Researcher: The target is an archaeal ArsR family transcriptional regulator: MSKIWSLRPMSLSIVEILEKKGPMTDIDLLKDLRSNFGEVSFRELNRELMKLELAGILRVSRLTKGKRQVELTGKKSIIN

The starting nanobody, numbered sequentially along its chain, is: EVQLVESGGGVVQPGGSLRLSCAASGFTFSSYSMSWVRQAPGKGPEWVSWIARKGNIKFYADSVKGRFTISRDNSKNTLYLQMNSLRPEDTALYYCARDDVDAGATGYDYSSQGTLVTVSS

Co-folded model of the target and the binder:
Amino acid sequence: MSKIWSLRPMSLSIVEILEKKGPMTDIDLLKDLRSNFGEVSFRELNRELMKLELAGILRVSRLTKGKRQVELTGKKSIIN
Amino acid sequence: EVQLVESGGGVVQPGGSLRLSCAASGFTFSSYSMSWVRQAPGKGPEWVSWIARKGNIKFYADSVKGRFTISRDNSKNTLYLQMNSLRPEDTALYYCARDDVDAGATGYDYSSQGTLVTVSS
């Protein structure tokens, strides 16, 4: 059983998805995260997005109708 | 056929350094993010580090931050892990893995066989 994949931080998964698929809505990002490791709450996603935005890795912008878009800033970064 | 072949393992004293290499073939290396993973005796596998396909973003496990550096050379299809200030608890089988966001809970679709790193005094 491949338990090594469950030890990866959620922030890594978020960055990996955005790098491969480009900008996406927070709803679609949540769907992708759930397919990787099952239950992920919107609260958990928001906490990780806030951490990554404060680190300058990504930005979250408001779209129409209450949707939000998440995208990498393109800056060089080392995440600890 | 996808192949990942690592090298550079061995025995080293605490405080020493080793550099691991992972040679990739059979796929477009520059299109994939890559990880290093280790498995210590008596423990489950532990993710160590990750690097974006262009090399501009790097992640590290808390246990190795400040001591290990991941890098890649896309022109040589090679992934590297520079391990400094090695400790006995870094003793493990180290292997590289190709990341795939669509690989479900695993996050990887291919991995190498591994190279043993032993840190002992």
């Amino acid at each position: 059983m491949s338990k090594i994949w469950s030890l990866r931080p959620m922030s890594l998964s978020i960055v990996e998805i955005l790098e491969k698929k480009g900008p996406m809505t927070d709803i679609d990002l949540l769907k992708d995260l759930r397919s990787n490791f099952g239950e992920v709450s919107f609260r958990e996603l928001n906490r990780e997005l806030m951490k990554l935005e404060l680190a300058g890795i990504l930005r979250v912008s408001r779209l129409t109708k209450g949707k939000r878009q998440v995208e990498l800033t393109g800056k060089k970064s080392i995440i600890n | 056929e996808v192949q990942l072949v690592e090298s550079g393992g061995g025995v080293v004293q605490p405080g020493g350094s080793l550099r691991l290499s992972c040679a990739a073939s059979g796929f477009t290396f520059s299109s994939y993010s890559m990880s290093w993973v280790r498995q210590a005796p008596g423990k489950g596998p532990e993710w160590v580090s990750w690097i974006a396909r262009k090399g501009n973003i790097k992640f590290y496990a808390d246990s190795v931050k400040g001591r290990f550096t991941i890098s890649r050379d896309n022109s040589k299809n090679t992934l590297y892990l520079q391990m400094n200030s090695l400790r006995p608890e870094d003793t493990a089988l180290y292997y590289c893995a190709r990341d795939d966001v669509d690989a479900g809970a695993t996050g990887y679709d291919y991995s190498s066989q591994g190279t043993l790193v032993t840190v002992s005094s």

Modeller: All structures and outcomes here are computed rather than measured, and real binding may differ.

Researcher: The first design makes K58I and A105P. Binder K58 pairs its backbone with target S77 and I79 and rests on I78, while A105 grazes target W5 and N36. Which way would binding move?

Modeller: Probably nowhere, so the parent sequence stays; only predicted gains are carried forward. I58 keeps the same contacts and P105 has no stable partner. Backbone pairing presumably has no need for lysine's charge.

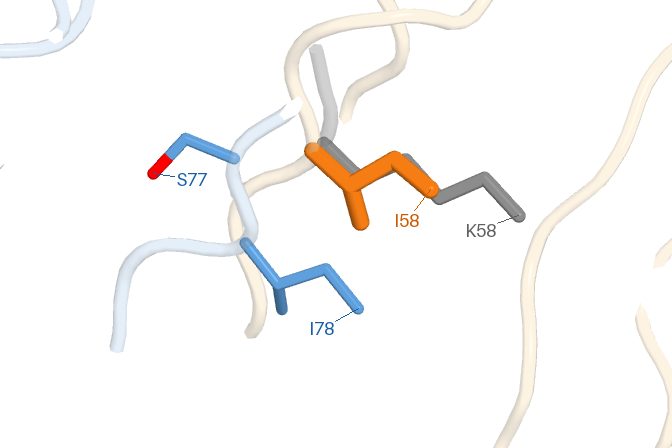
K58I beside target S77 and I78, with the old side chain gray, the new one orange and target residues blue. In every panel, a dashed line is a polar contact in that particular model; the text counts only contacts that most of the models share.

Researcher: Does A105P with T106R weaken or strengthen binding? Binder T106 lies against target W5, which A105 only brushes.

Modeller: Neither; the prediction is steady. R106 still leans on W5, and its charge finds no apparent partner.

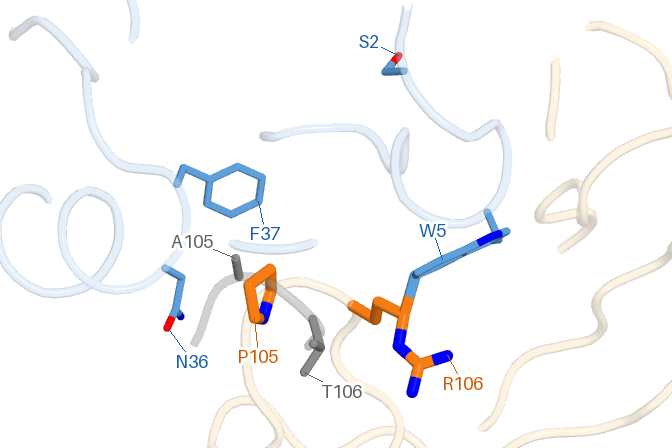
T106R and A105P near target W5, N36 and F37.

Researcher: Binder N56 pairs with the backbone of target S77, and F59 sits on target S11, L12, V15 and I79. N56V with F59W: gain, loss or wash?

Modeller: A predicted loss. V56 keeps the pairing and meets target K76, and W59 covers the same patch, but binder K58 leaves target I78. The larger ring may disturb the neighbouring strand, though either change could be responsible.

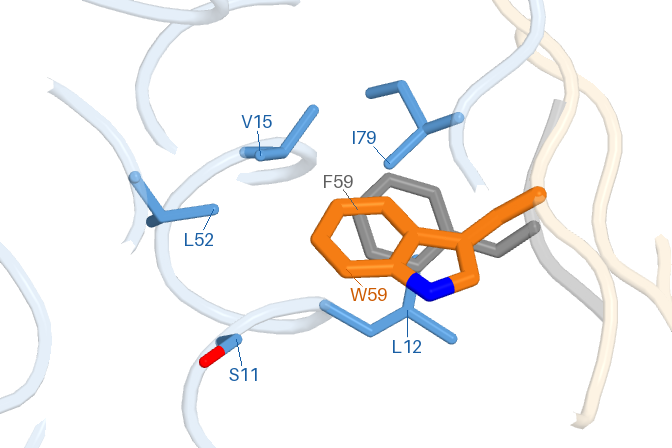
F59W among target S11, L12, V15 and I79.

Researcher: Binder T106 and Y108 both touch target W5, and Y108 also meets I4. If the parent sequence acquires T106Y and Y108F, where would binding go?

Modeller: It is expected to stay flat. Y106 moves to target K3, and F108 keeps only I4, which looks like rearrangement without net benefit.

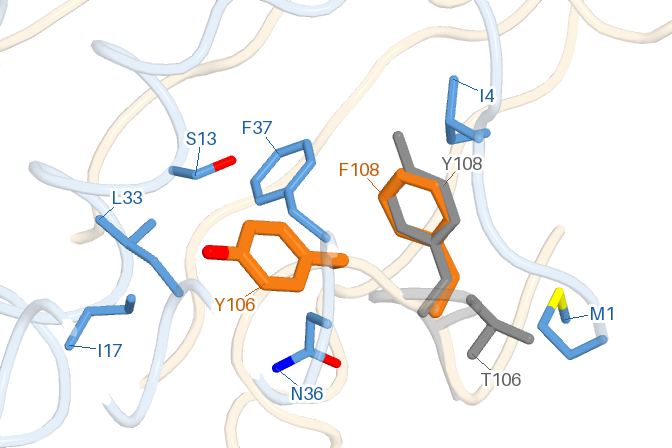
T106Y and Y108F near target M1, I4 and N36, with the old binder laid onto the new pose.

Researcher: Do S33R and Y108V weaken or strengthen binding? Binder S33 hardly reaches target E16 and E19, while Y108 covers target I4 and W5.

Modeller: Neither, as modelled. R33 forms a salt bridge with E19 and touches target E16 and K20, while V108 keeps only W5. The new charge pair may offset the lost aromatic packing.

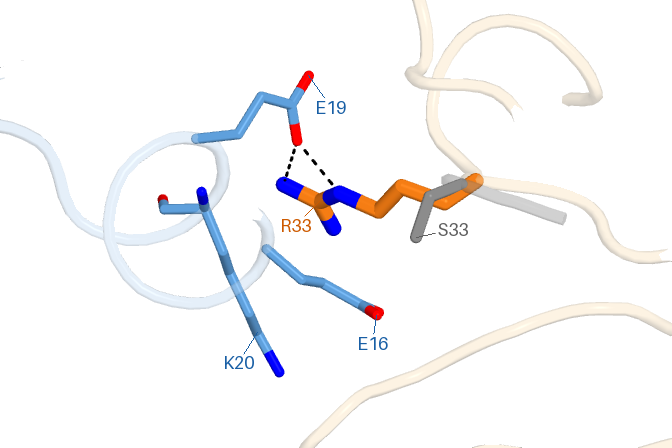
S33R facing target E16, E19 and K20.

Researcher: Binder R53 holds target E19 through hydrogen bonds and a salt bridge, and T106 touches target W5. R53K with T106F: gain, loss or wash?

Modeller: A computed wash. K53 merely rests against E19, while F106 reaches target S13, N36 and F37. Extra packing may compensate for the missing polar bonds.

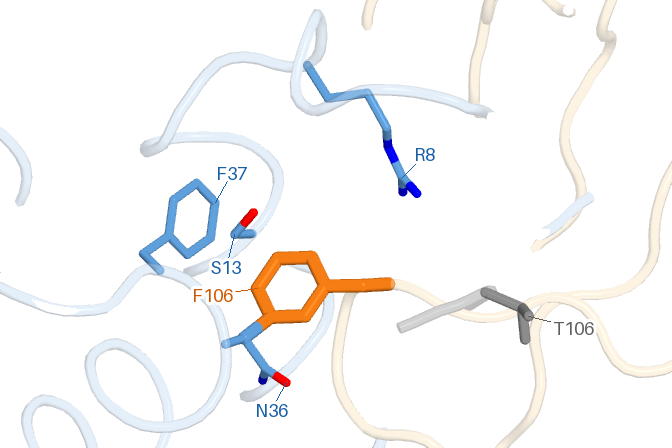
T106F near target S13, N36 and F37, with the old binder laid onto the new pose.

Researcher: Binder W50 lies across target L12, V15 and E16, and K58 runs along target S77 to I79. Which way would W50R with K58F move binding?

Modeller: Sharply downward, the prediction says. No reliable pose emerges, so there are no new contacts to interpret. Putting a charge against leucine and valine is a plausible cause, but K58F could contribute.

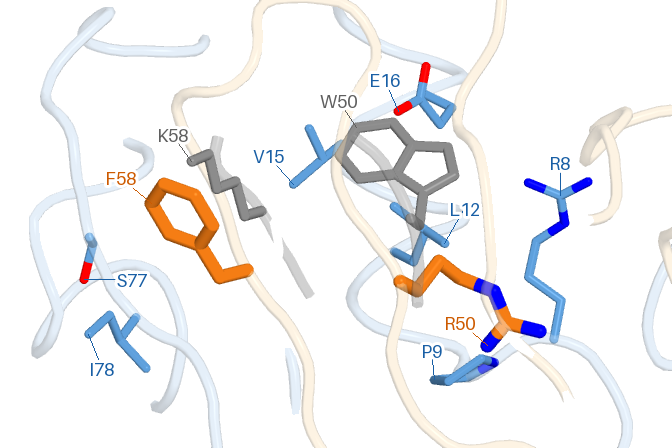
W50R and K58F with target L12, V15, E16, S77 and I78.

Researcher: Does S33N with F59I weaken or strengthen binding? Binder S33 skims target E16 and E19, and F59 covers the target patch around L12 and V15.

Modeller: It is predicted to weaken. N33 remains marginal, I59 misses target S11, and the pose shifts. Binder W47 loses target R8, and R53 loses hydrogen bonds to target E19. Isoleucine may fill the patch less well than a flat ring.

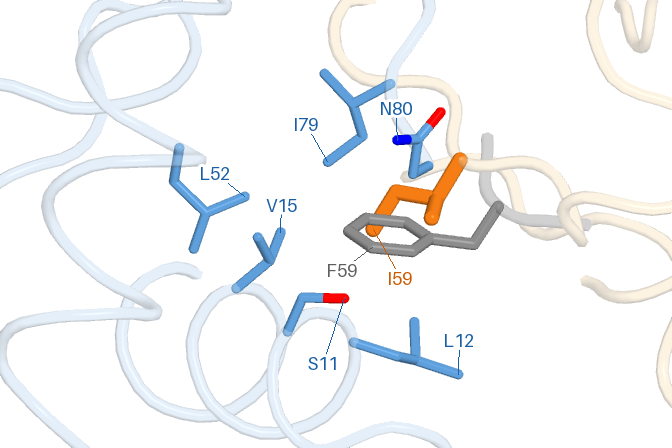
F59I among target S11, L12, V15 and I79.

Researcher: Binder V101 touches target E16, I17 and K20, and D102 forms a salt bridge with that lysine. V101F with D102Y: gain, loss or wash?

Modeller: A predicted gain, and both enter the parent sequence. F101 spreads over target W5, S13, E16, I17, D32 and N36, with a backbone hydrogen bond to E16. Y102 lies on target I17, K20 and K21 and hydrogen-bonds to D32. Together the rings span the target's helices, which probably outweighs an exposed salt bridge.

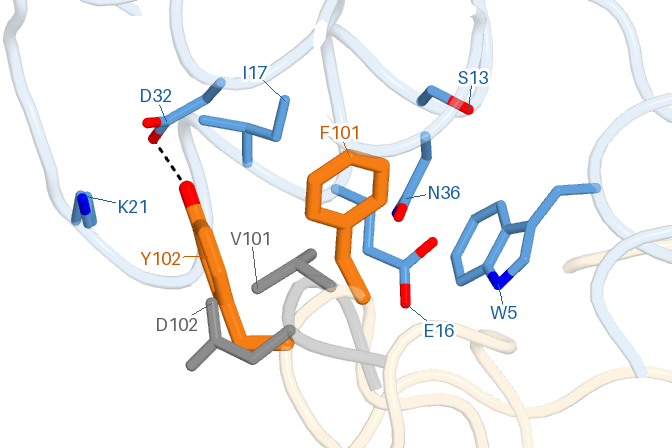
V101F and D102Y against target W5, S13, I17, K21, D32 and N36.

Researcher: Binder T106 now touches target M1 and bonds through its backbone to W5, which A105 grazes. Where would A105P with T106D take binding?

Modeller: Probably nowhere; the prediction stays flat. P105 has no lasting contact and D106 just brushes target R8, suggesting that threonine's contacts are dispensable.

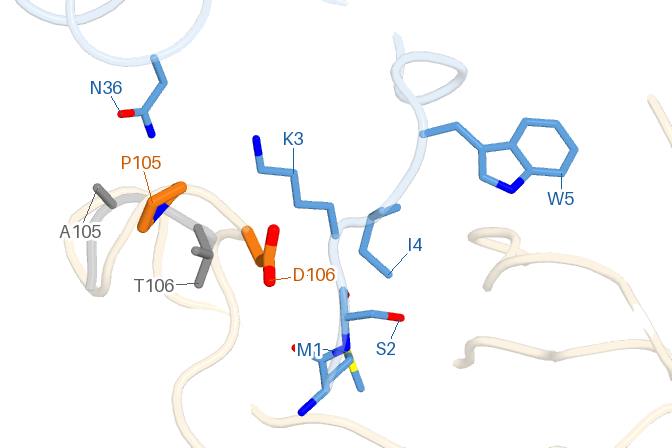
T106D and A105P near target M1, I4 and W5.

Researcher: Does A105P with G107P weaken or strengthen binding? Both old residues skim target W5, and G107 also approaches target R8 and E16.

Modeller: It strengthens predicted binding, and both are kept. The P105 backbone hydrogen-bonds to W5, while P107 settles against target I4, W5 and R8. Prolines may stiffen the loop in a suitable shape. Earlier designs with A105P are flat, so G107P may matter more, but it could need its partner.

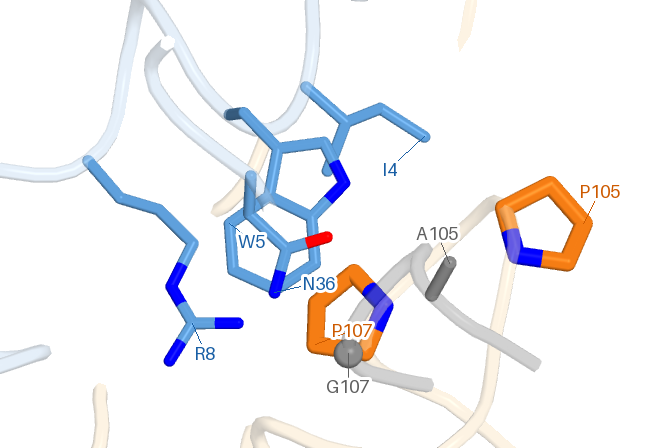
G107P and A105P beside target I4, W5 and R8.

Researcher: Binder F59 now covers target P9, S11, L12, V15 and I79, and D100 pairs with target K20. F59S with D100S: gain, loss or wash?

Modeller: A modelled loss. S59 retains L12 and hydrogen-bonds to the I79 backbone, while S100 has no stable contact. Uncovering the hydrophobic patch and removing the salt bridge could both hurt.

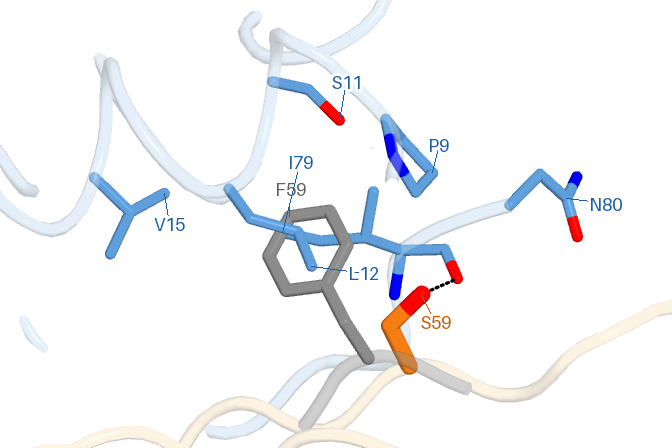
F59S among target P9, S11, L12, V15 and I79.

Researcher: Suppose the parent sequence acquires R53K, where arginine hydrogen-bonds to target E19, and F59Y, on that same hydrophobic patch. Which way would binding move?

Modeller: It is expected to hold level. K53 keeps those bonds, and Y59 covers most of the patch while hydrogen-bonding to target S11 and L12. A ring of phenylalanine's size seems to fit.

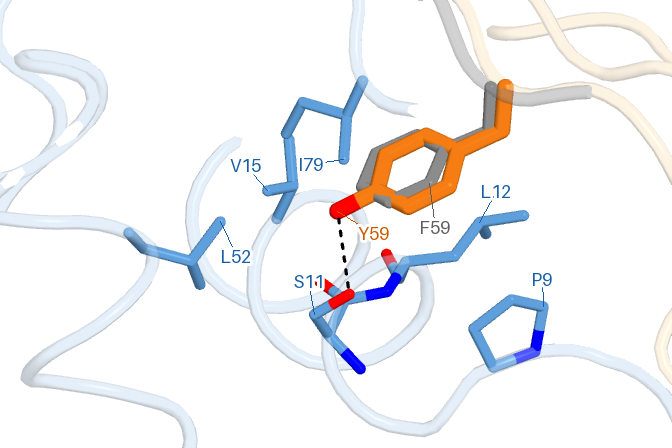
F59Y among target P9, S11, L12 and I79.

Researcher: Binder I57 touches target V15 and the target's own I57, while Y102 lies on target I17, K20 and K21 and bonds to D32. Do I57W and Y102W weaken or strengthen binding?

Modeller: They weaken it in the prediction. W57 adds target L72, but W102 loses D32, and binder P107 leaves target W5. The missing tyrosine hydroxyl or the added bulk at either site may be responsible.

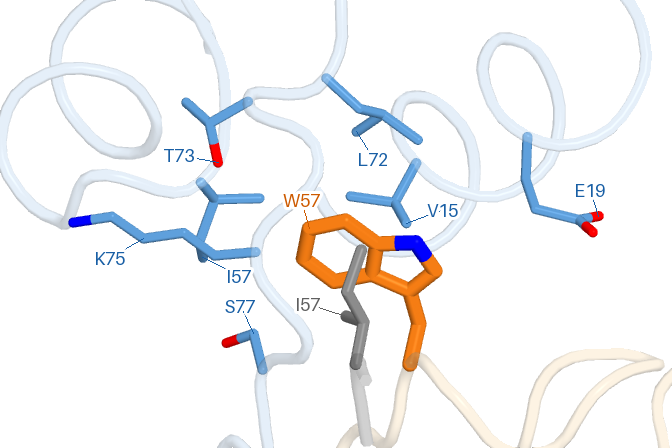
I57W near target V15, I57 and L72.

Researcher: Binder A52 scarcely reaches target E19, and T106 now only grazes target W5. A52D with T106S: gain, loss or wash?

Modeller: A predicted wash. D52 touches E19, bringing like charges together, and S106 stays peripheral. The added contact and the repulsion may cancel.

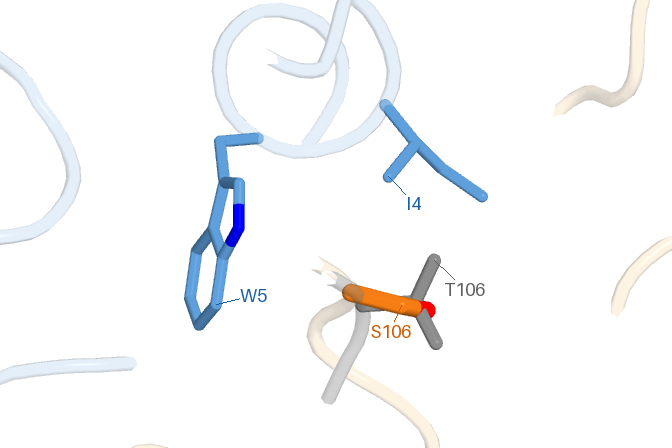
T106S beside target I4 and W5.

Researcher: Binder F101 and Y102 cover the target helices around I17, K20, D32 and N36. Where would reverting them, with F101V and Y102D, send binding?

Modeller: Far downward, by the prediction. V101 reaches only target E16 and K20, and D102 regains its K20 salt bridge. That charge pair apparently cannot replace broad aromatic coverage.

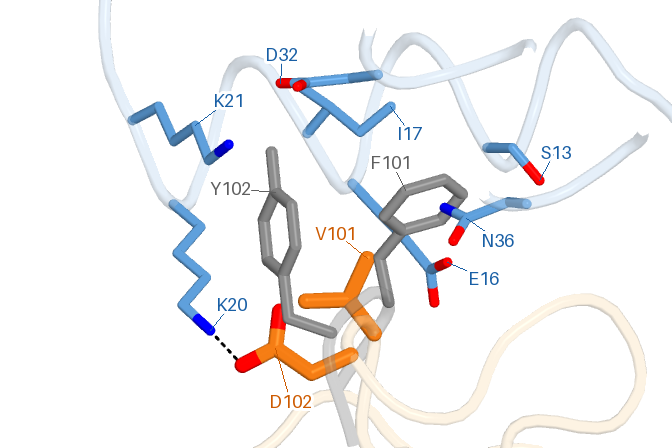
F101V and Y102D facing target E16, I17, K20, D32 and N36.

Researcher: Does R53L with K58I weaken or strengthen binding? Binder R53 hydrogen-bonds to target E19, and K58 follows the target strand at S77 to I79.

Modeller: It strengthens computed binding, and both join the parent sequence. L53 keeps the packing and its own backbone bond to E19 but loses arginine's side-chain bond, while I58 keeps the strand contacts. The contacts do not explain the gain, and neither change is tested alone.

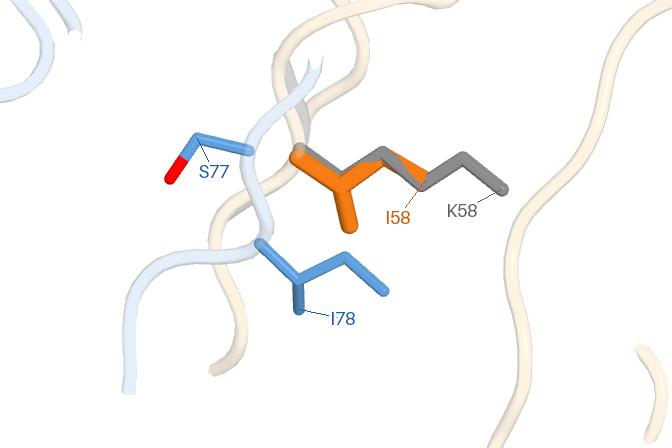
K58I alongside target S77 and I78.

Researcher: Binder W50 rests on target L12, V15 and E16, and binder I57 on target V15 and I57. W50F with I57D: gain, loss or wash?

Modeller: An expected loss. F50 no longer reaches E16, and D57 gives up V15 while hydrogen-bonding to target S77. A smaller ring and a charge beside nonpolar residues could each be costly.

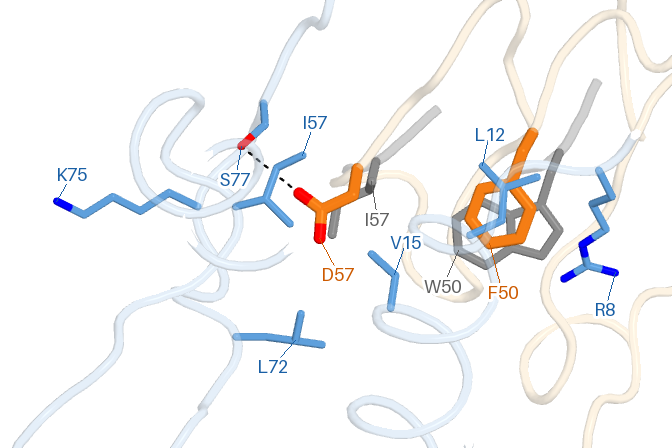
I57D and W50F near target L12, V15, I57 and S77.

Researcher: Binder N56 bonds to the backbones of target G74 and S77 and touches K76, while I58 pairs with target S77 and I79 and rests on I78. Which way would N56S with I58W move binding?

Modeller: Downward, as modelled. S56 keeps only the S77 pairing, W58 hardly meets the strand, and binder Y60 loses target I78 and I79. Tryptophan may disrupt the strand pairing, and serine may be too short to reach G74.

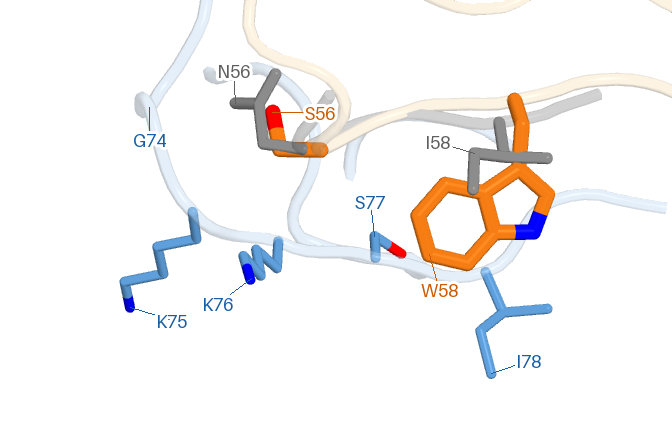
N56S and I58W along target G74, K76, S77 and I78.

Researcher: Which design is best overall?

Modeller: The one carrying R53L, K58I, V101F, D102Y, A105P and G107P, predicted to bind far better than the start: EVQLVESGGGVVQPGGSLRLSCAASGFTFSSYSMSWVRQAPGKGPEWVSWIALKGNIIFYADSVKGRFTISRDNSKNTLYLQMNSLRPEDTALYYCARDDFYAGPTPYDYSSQGTLVTVSS

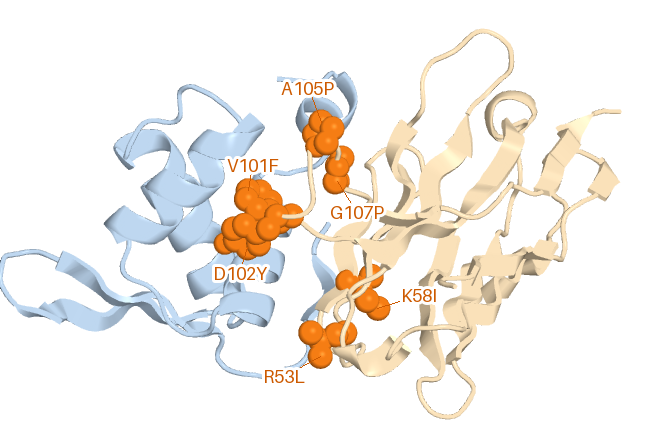
The final complex, with the target pale blue, the binder pale orange and side chains that differ from the start as orange spheres.

Researcher: What does this target want from a binder?

Modeller: The predictions favor aromatic coverage of its helices: binder F101 and Y102 around target I17, K20, D32 and N36, and binder W50 with phenylalanine or tyrosine at 59 over target L12 and V15. They also favor intact backbone pairing from binder N56, I58 and Y60 to target S77 and I79, with a modest hydrophobic side chain at binder 57. Prolines at binder 105 and 107 suit the surface around target W5, and binder L53, introduced with I58, suits the spot by target E19. Binder 106 tolerates varied chemistry.

Because the changes come in pairs, individual preferences remain inferences. Still, the predictions argue against charge at binder 50 or 57, tryptophan at 57, 58, 59 or 102, and trading the rings at 59, 101 and 102 for smaller side chains.